# Reading the interface between a minibinder and a Ferrovum phage protein

The starting design is an 84-residue helical minibinder, set against a phage protein from an unclassified Ferrovum. Every structure and binding effect here is a computed estimate, and none has been measured.

Target: MTKLNKQEQAQFLLDAVDHLKSETDKHEHINGAFRGLVYSVVETLGQLVGDPELPQHMKSGIEGALEVAREIQHTISHH

Starting design: SREELIKLLRILLNRKEEKKEYKKEKVKKASKEEKEKLKEELEEVIEGYKKLIKIFKDDEEVKSILEEILNIYEEIYEVLIKNL

This is the structural model for those sequences.
Amino acid sequence: MTKLNKQEQAQFLLDAVDHLKSETDKHEHINGAFRGLVYSVVETLGQLVGDPELPQHMKSGIEGALEVAREIQHTISHH
Amino acid sequence: SREELIKLLRILLNRKEEKKEYKKEKVKKASKEEKEKLKEELEEVIEGYKKLIKIFKDDEEVKSILEEILNIYEEIYEVLIKNL
């Protein structure tokens, strides 16, 4: 198992948000199964924004990704 | 892709393992209102992961990582229920 540093984790989370956005835009993949995964991504991004080990040049990108992830979460959770 | 999903899940798992005990302590100290909100959120998260595990039932590597993440959320949920 390769352990990723904070910059590498942040980059994968940025990429993951882009993929999740693409999947939710297809509509056929929006269901309860993604709810847990999106929740985990939102929670992790929120923790990372406040992490002092996060390189400062990545902070605004992570904040943007958090905003997108919360929008995805809201889309999946609507009635 | 599958490779990207596995990398995401491993990142999520590592972060959840690192923060598990802190989250358990935070749940114990949460207000009644915060506990009730968190209970609803965790139930949805746990249900979601169970559905994902069924979807990936034939992919042992993905399924295993999902089960480890689910277990962490279930441990936190148990602490929450015991402290409602």

Binder helix 1 lays L8, I11 and L12 against a largely nonpolar patch that includes target L4, F12, A16, L37 and V41. Helix 2 runs along target G32 to Y39, and helix 3 contributes Y73. Target residues are always labelled as such, and the rest are the binder's. Each candidate is built on, and compared with, the baseline, the best design so far.

## The helical face around target S40

E41->V with L52->V is predicted to weaken binding. Originally E41 rests on target Y39, and L52 on target A33 and F34. The shorter valines may not reach as well, but the candidate has no reliable placement to inspect.

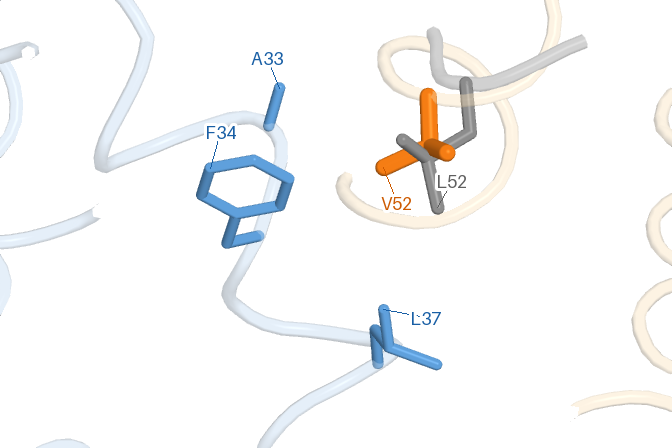
L52->V beside target A33, F34 and L37, with the old side chain gray, the new one orange and the target's residues blue. Throughout, dashed lines are the polar contacts of just the one model drawn; some don't hold up in repeat predictions, and the text doesn't count them.

In a word, the forecast for E4->R, K16->I and Y49->L is worse. Again, the binder cannot be placed with confidence. The original residues make three polar links that may matter: E4 to target H19, K16 to target E43, and Y49 to target S40.

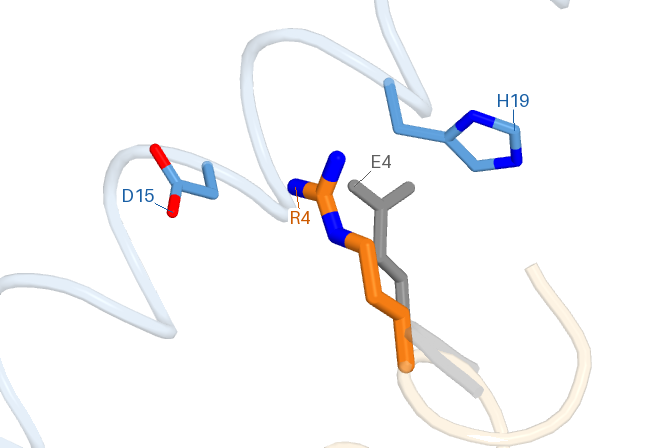
E4->R near target D15 and H19.

With L12->Y, G48->M, Y49->H and Y73->M, the binder's predicted hold is weaker, and its position uncertain. Both tyrosines that hydrogen-bond to target S40 are replaced. The extra bulk at 12 and 48, which already lie against the target, could also push the helices apart.

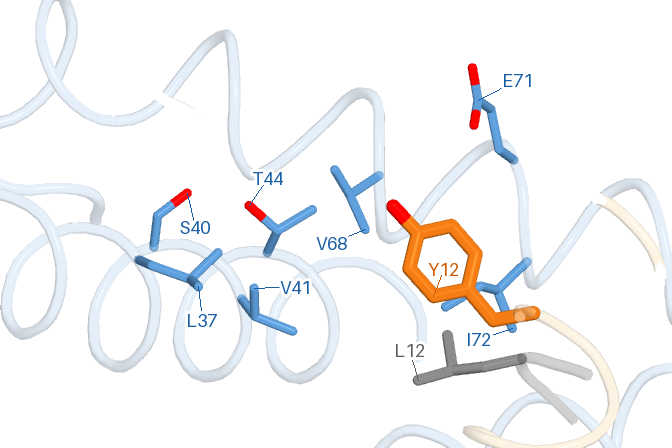
L12->Y among target L37, S40, V41 and T44.

Modeling suggests that, upon K7->N, L12->I, E44->I and Y49->H, the binder loses affinity. No dependable complex emerges, so we cannot see what becomes of the old contacts with target F12, R35, G36, S40 and V41. Replacing Y49 is a feature shared with the previous two candidates.

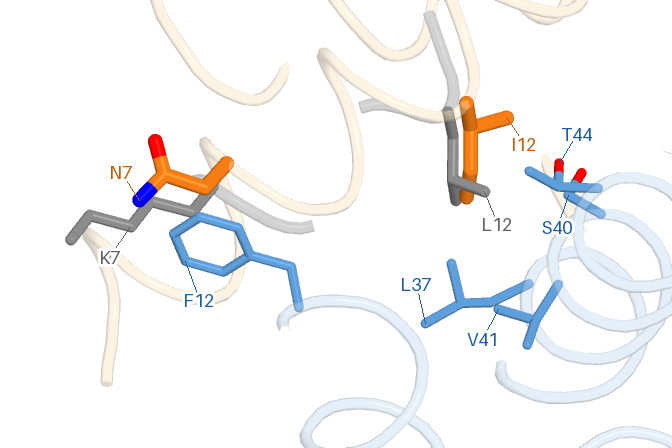
L12->I and K7->N with target F12, L37, S40 and V41.

K7->F, K16->S and E41->L together have little predicted effect on binding. F7 and L41 lean on target F12 and Y39, as their predecessors do, while S16 gives up the salt bridge to target E43. Nonpolar gains might offset that loss, but the starting design remains the baseline.

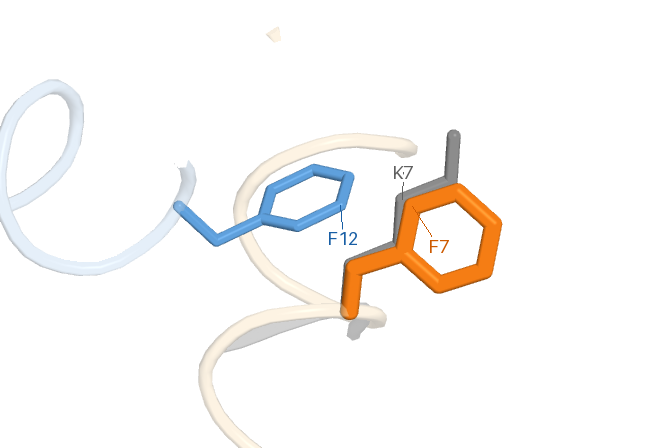
K7->F next to target F12.

## The rim, at target L4 and G32

The one-word prediction for L12->I with N14->Q is better. I12 keeps its contact with target S40 but leaves target V41. N14 has no steady partner, whereas Q14, one carbon longer, reaches target K3. That reach may be the benefit, though the swaps are not separated. Both enter the baseline.

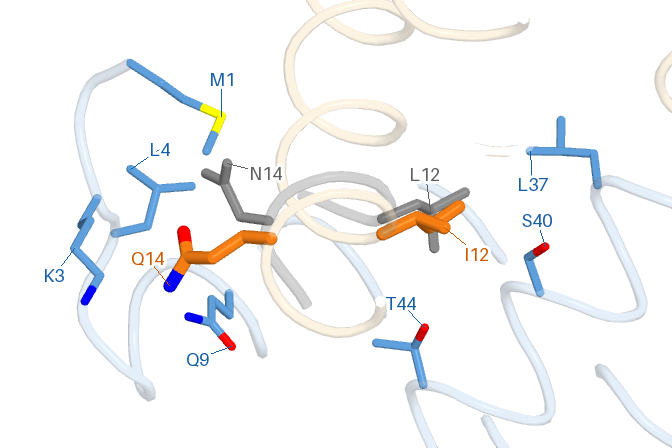
L12->I and N14->Q with target K3, L4, Q9 and S40.

In the K7->N, K19->N, E44->I and K51->E variant, the modeled hold is far stronger. N7 stays on target F12, N19 only grazes target Q47, and I44 loosens the contact with target R35. The clearest change is at 51, where lysine rests on target A33 but glutamate hydrogen-bonds to the backbone of target G32 and A33. A carboxylate suits exposed backbone NH groups, so this plausibly contributes.

All four swaps carry forward. The baseline now holds three of the fourth candidate's swaps, which casts suspicion on the remaining one, Y49->H.

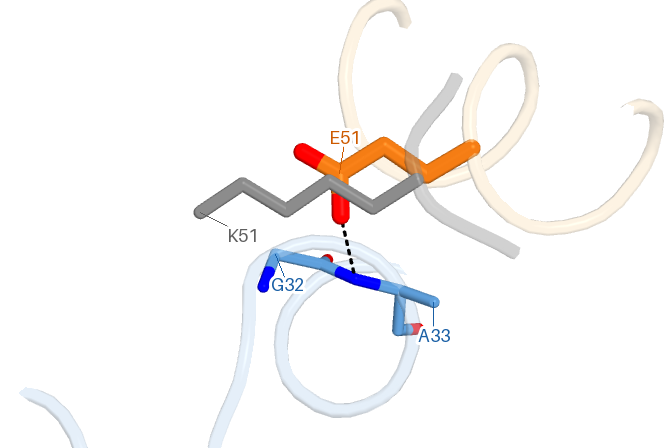
K51->E at target G32 and A33.

Upon K16->L, E51->R and I55->V, the binder is expected to lose affinity. R51 still lies against target G32 and A33, but without the backbone hydrogen bonds, and L16 cannot pair with target E43. Position 55 only brushes target A33 either way, so the polar losses are the likelier cause.

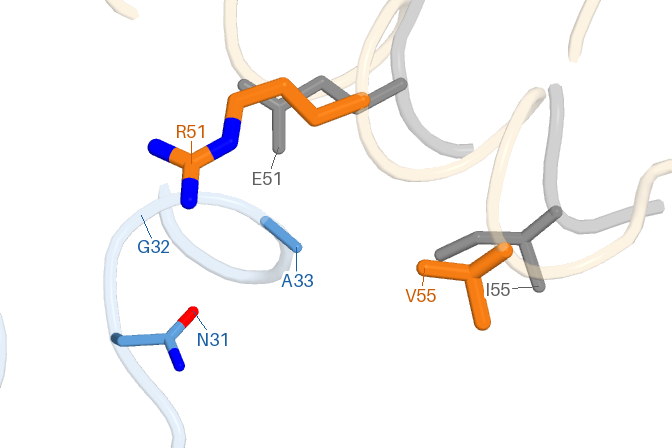
E51->R and I55->V near target N31, G32 and A33.

R10->K, Q14->Y, E51->A and Y73->K greatly weaken predicted binding. Q14 in the baseline hydrogen-bonds to the backbone of target L4, while Y14 finds no steady partner. A51 loses the backbone bonds at the other end of the site. K73 pairs with target E43 but drops the hydrogen bond to target S40, and K10 loses only a faint contact.

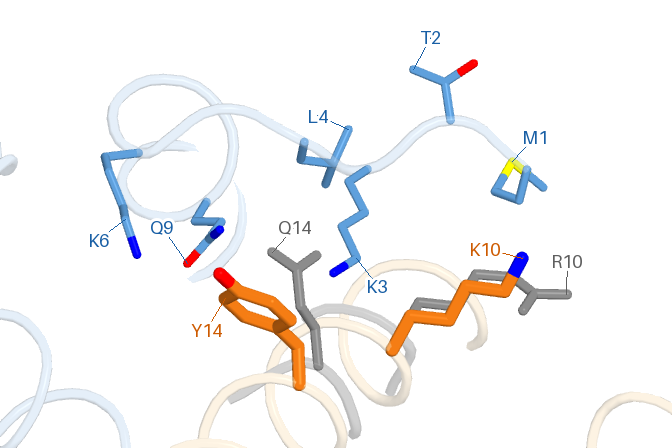
Q14->Y and R10->K near target M1, K3, L4 and Q9.

For I44->F with E51->H, the computed verdict is much worse. F44 makes fuller contact with target R35, but H51 merely rests on target A33. Added packing apparently cannot replace the glutamate's hydrogen bonds, although the phenylalanine could carry a cost of its own.

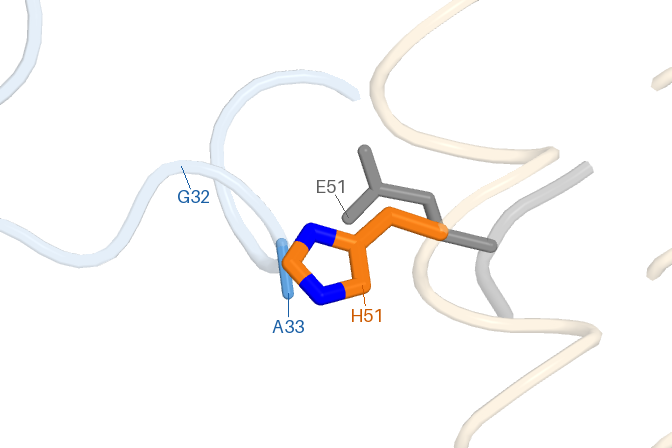
E51->H beside target G32 and A33.

With Q14->E and E41->I, the predicted grip is far weaker. E14 leaves target K3 and L4 and only skims target Q9. Glutamate has glutamine's shape but no side-chain NH to donate, which may explain the missing backbone bond. I41 still touches target Y39 but cannot hydrogen-bond to it as E41 does in this baseline.

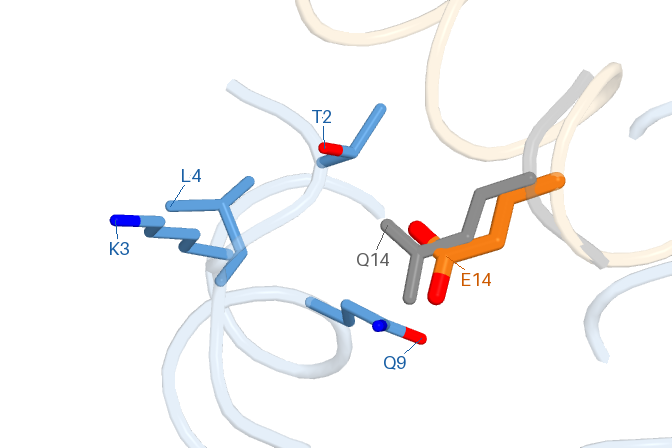
Q14->E near target K3, L4 and Q9.

## The flanks of target Y39

Modeling suggests that N7->Q, R10->K and E41->N cost the binder affinity. Q7 stays on target F12, K10 loses a glancing contact with target M1, and N41 touches target Y39 without the hydrogen bond. These small changes do not clearly explain the result.

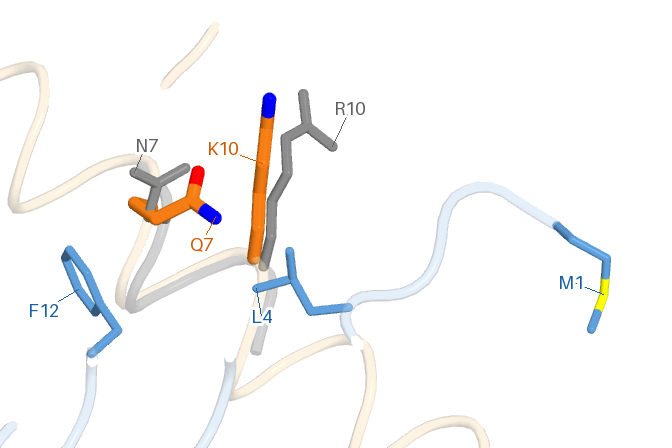
N7->Q and R10->K with target M1, L4 and F12.

L9->S, E18->R, L38->Y and Y73->M are predicted to weaken binding. M73 keeps none of the tyrosine's contacts with target Y39, S40 and E43. R18 trades a salt bridge with target K3 for one with target D51, and brings positive charge close to target K6. Either could hurt, while positions 9 and 38 are marginal before and after.

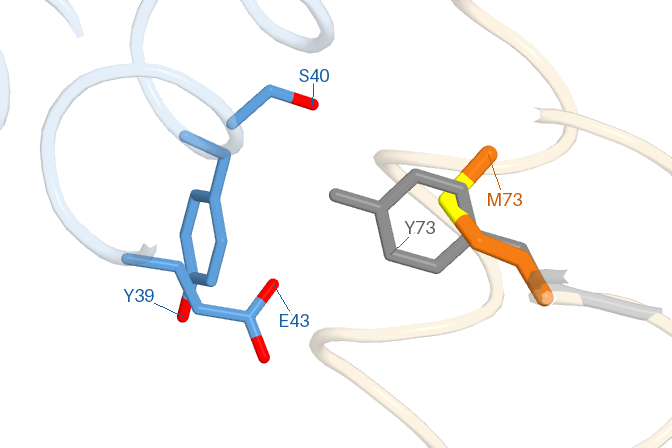
Y73->M facing target Y39, S40 and E43.

## Helix 1 between target Q9 and Q47

Summed up in a word, I11->V, Q14->Y and V45->W model as worse. V11 keeps the isoleucine's partners, and W45 leaves target G36 but spreads over target Y39, S40 and E43. Y14 rests on target Q9 without the backbone bond to target L4. A broader set of contacts at 45 does not rescue the combination.

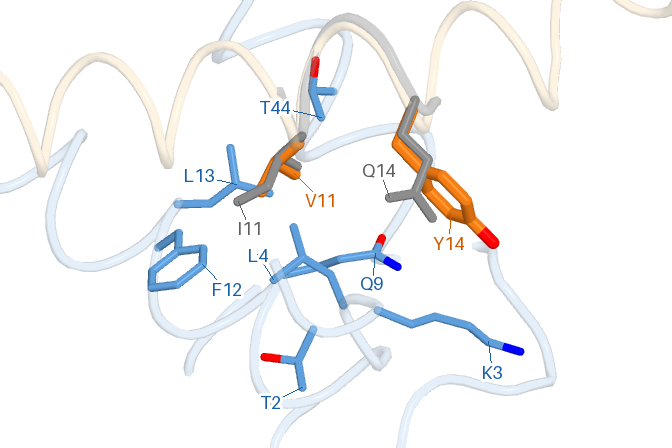
I11->V and Q14->Y among target K3, L4, Q9, F12 and L13.

In the I11->A, R15->D and K32->A variant, the hold is predicted to be far stronger. A11 gives up target L4 and L13, but its backbone now hydrogen-bonds to target Q9, perhaps because a small side chain allows a closer approach. D15 stays on target T44 and Q47 while losing the arginine's other contacts, including a salt bridge to target D51.

The swap at 15 also removes a positive charge near target K6, which now pairs with E18, so relief of repulsion may contribute. Position 32 makes no steady contact either way. All three swaps join the baseline.

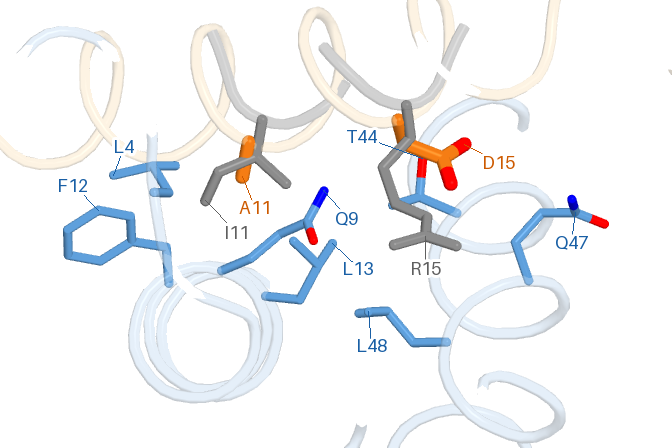
R15->D and I11->A with target Q9, F12, T44 and Q47.

Upon L8->I, A11->Y, Q14->F and E51->S, modeled affinity falls sharply, and no convincing arrangement remains. The swaps reshape the residue nestled among target L13, A16, L37 and V41, add bulk beside target Q9, and replace both side chains that bond to the target's backbone at the rim. Any of these could be responsible.

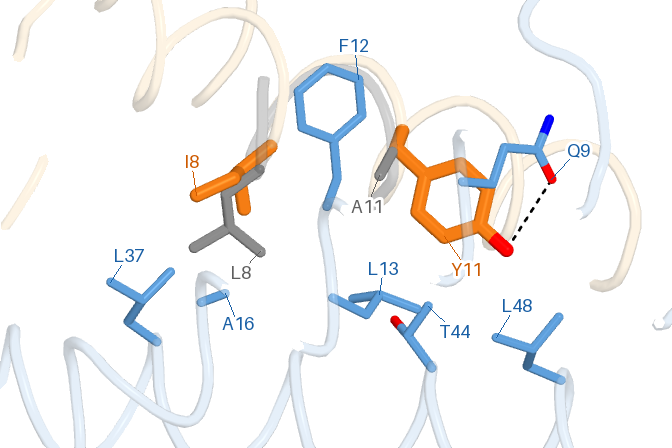
A11->Y and L8->I among target Q9, F12, L13, A16 and L37.

Q14->N with D15->Q weakens predicted binding. N14 seems too short to keep the bond to target L4. Q15 leaves target Q47 and hydrogen-bonds to target Q9, while A11 loses its own bond to that residue, suggesting that the two compete.

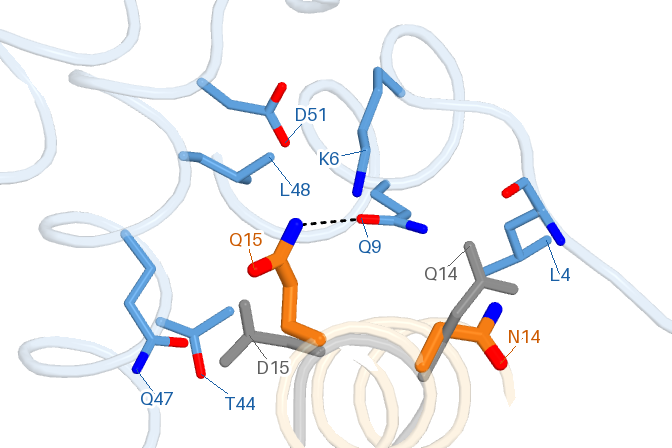
D15->Q and Q14->N with target L4, Q9, T44 and Q47.

## The whole interface

The best design is the baseline carrying K7->N, I11->A, L12->I, N14->Q, R15->D, K19->N, K32->A, E44->I and K51->E. It is predicted to bind far better than the starting design, with a confidently modeled interface.

Final design: SREELINLLRAILQDKEENKEYKKEKVKKASAEEKEKLKEELEIVIEGYKELIKIFKDDEEVKSILEEILNIYEEIYEVLIKNL

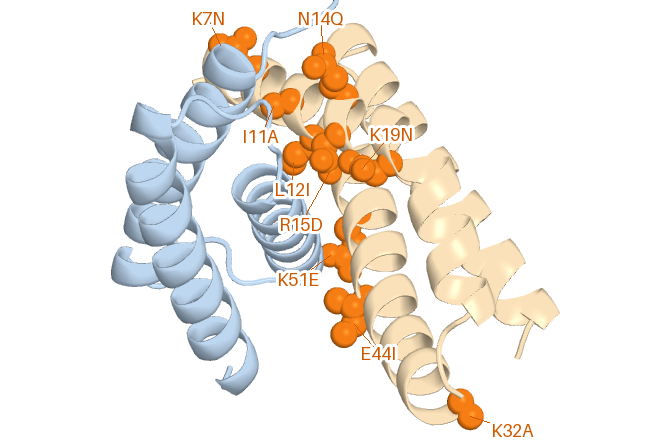
The final complex, with the target pale blue, the binder pale orange and the side chains that differ from the start as orange spheres.

The predictions favor a nonpolar center with well-placed hydrogen bonds around it, though no swap is tested alone. L8 fills the patch at target L13, A16, L37 and V41, I12 rests on target S40, and V45 covers target G36 and Y39. At the rim, glutamine at 14 reaches the backbone of target L4, and glutamate at 51 holds that of target G32 and A33. Every candidate that replaces either scores as a weaker predicted binder.

The models also favor tyrosines at 49 and 73 for bonding to target S40, and a small residue at 11 beside target Q9. Acidic residues suit 15 and 18, near target K6. Lysines at 16 and 23 pair with target E43, while glutamates at 4 and 41 meet target H19 and Y39. What the predictions discourage is positive charge near target K6, aromatic rings at 14, and trading the hydrogen bonds at 14, 49, 51 or 73 for packing alone.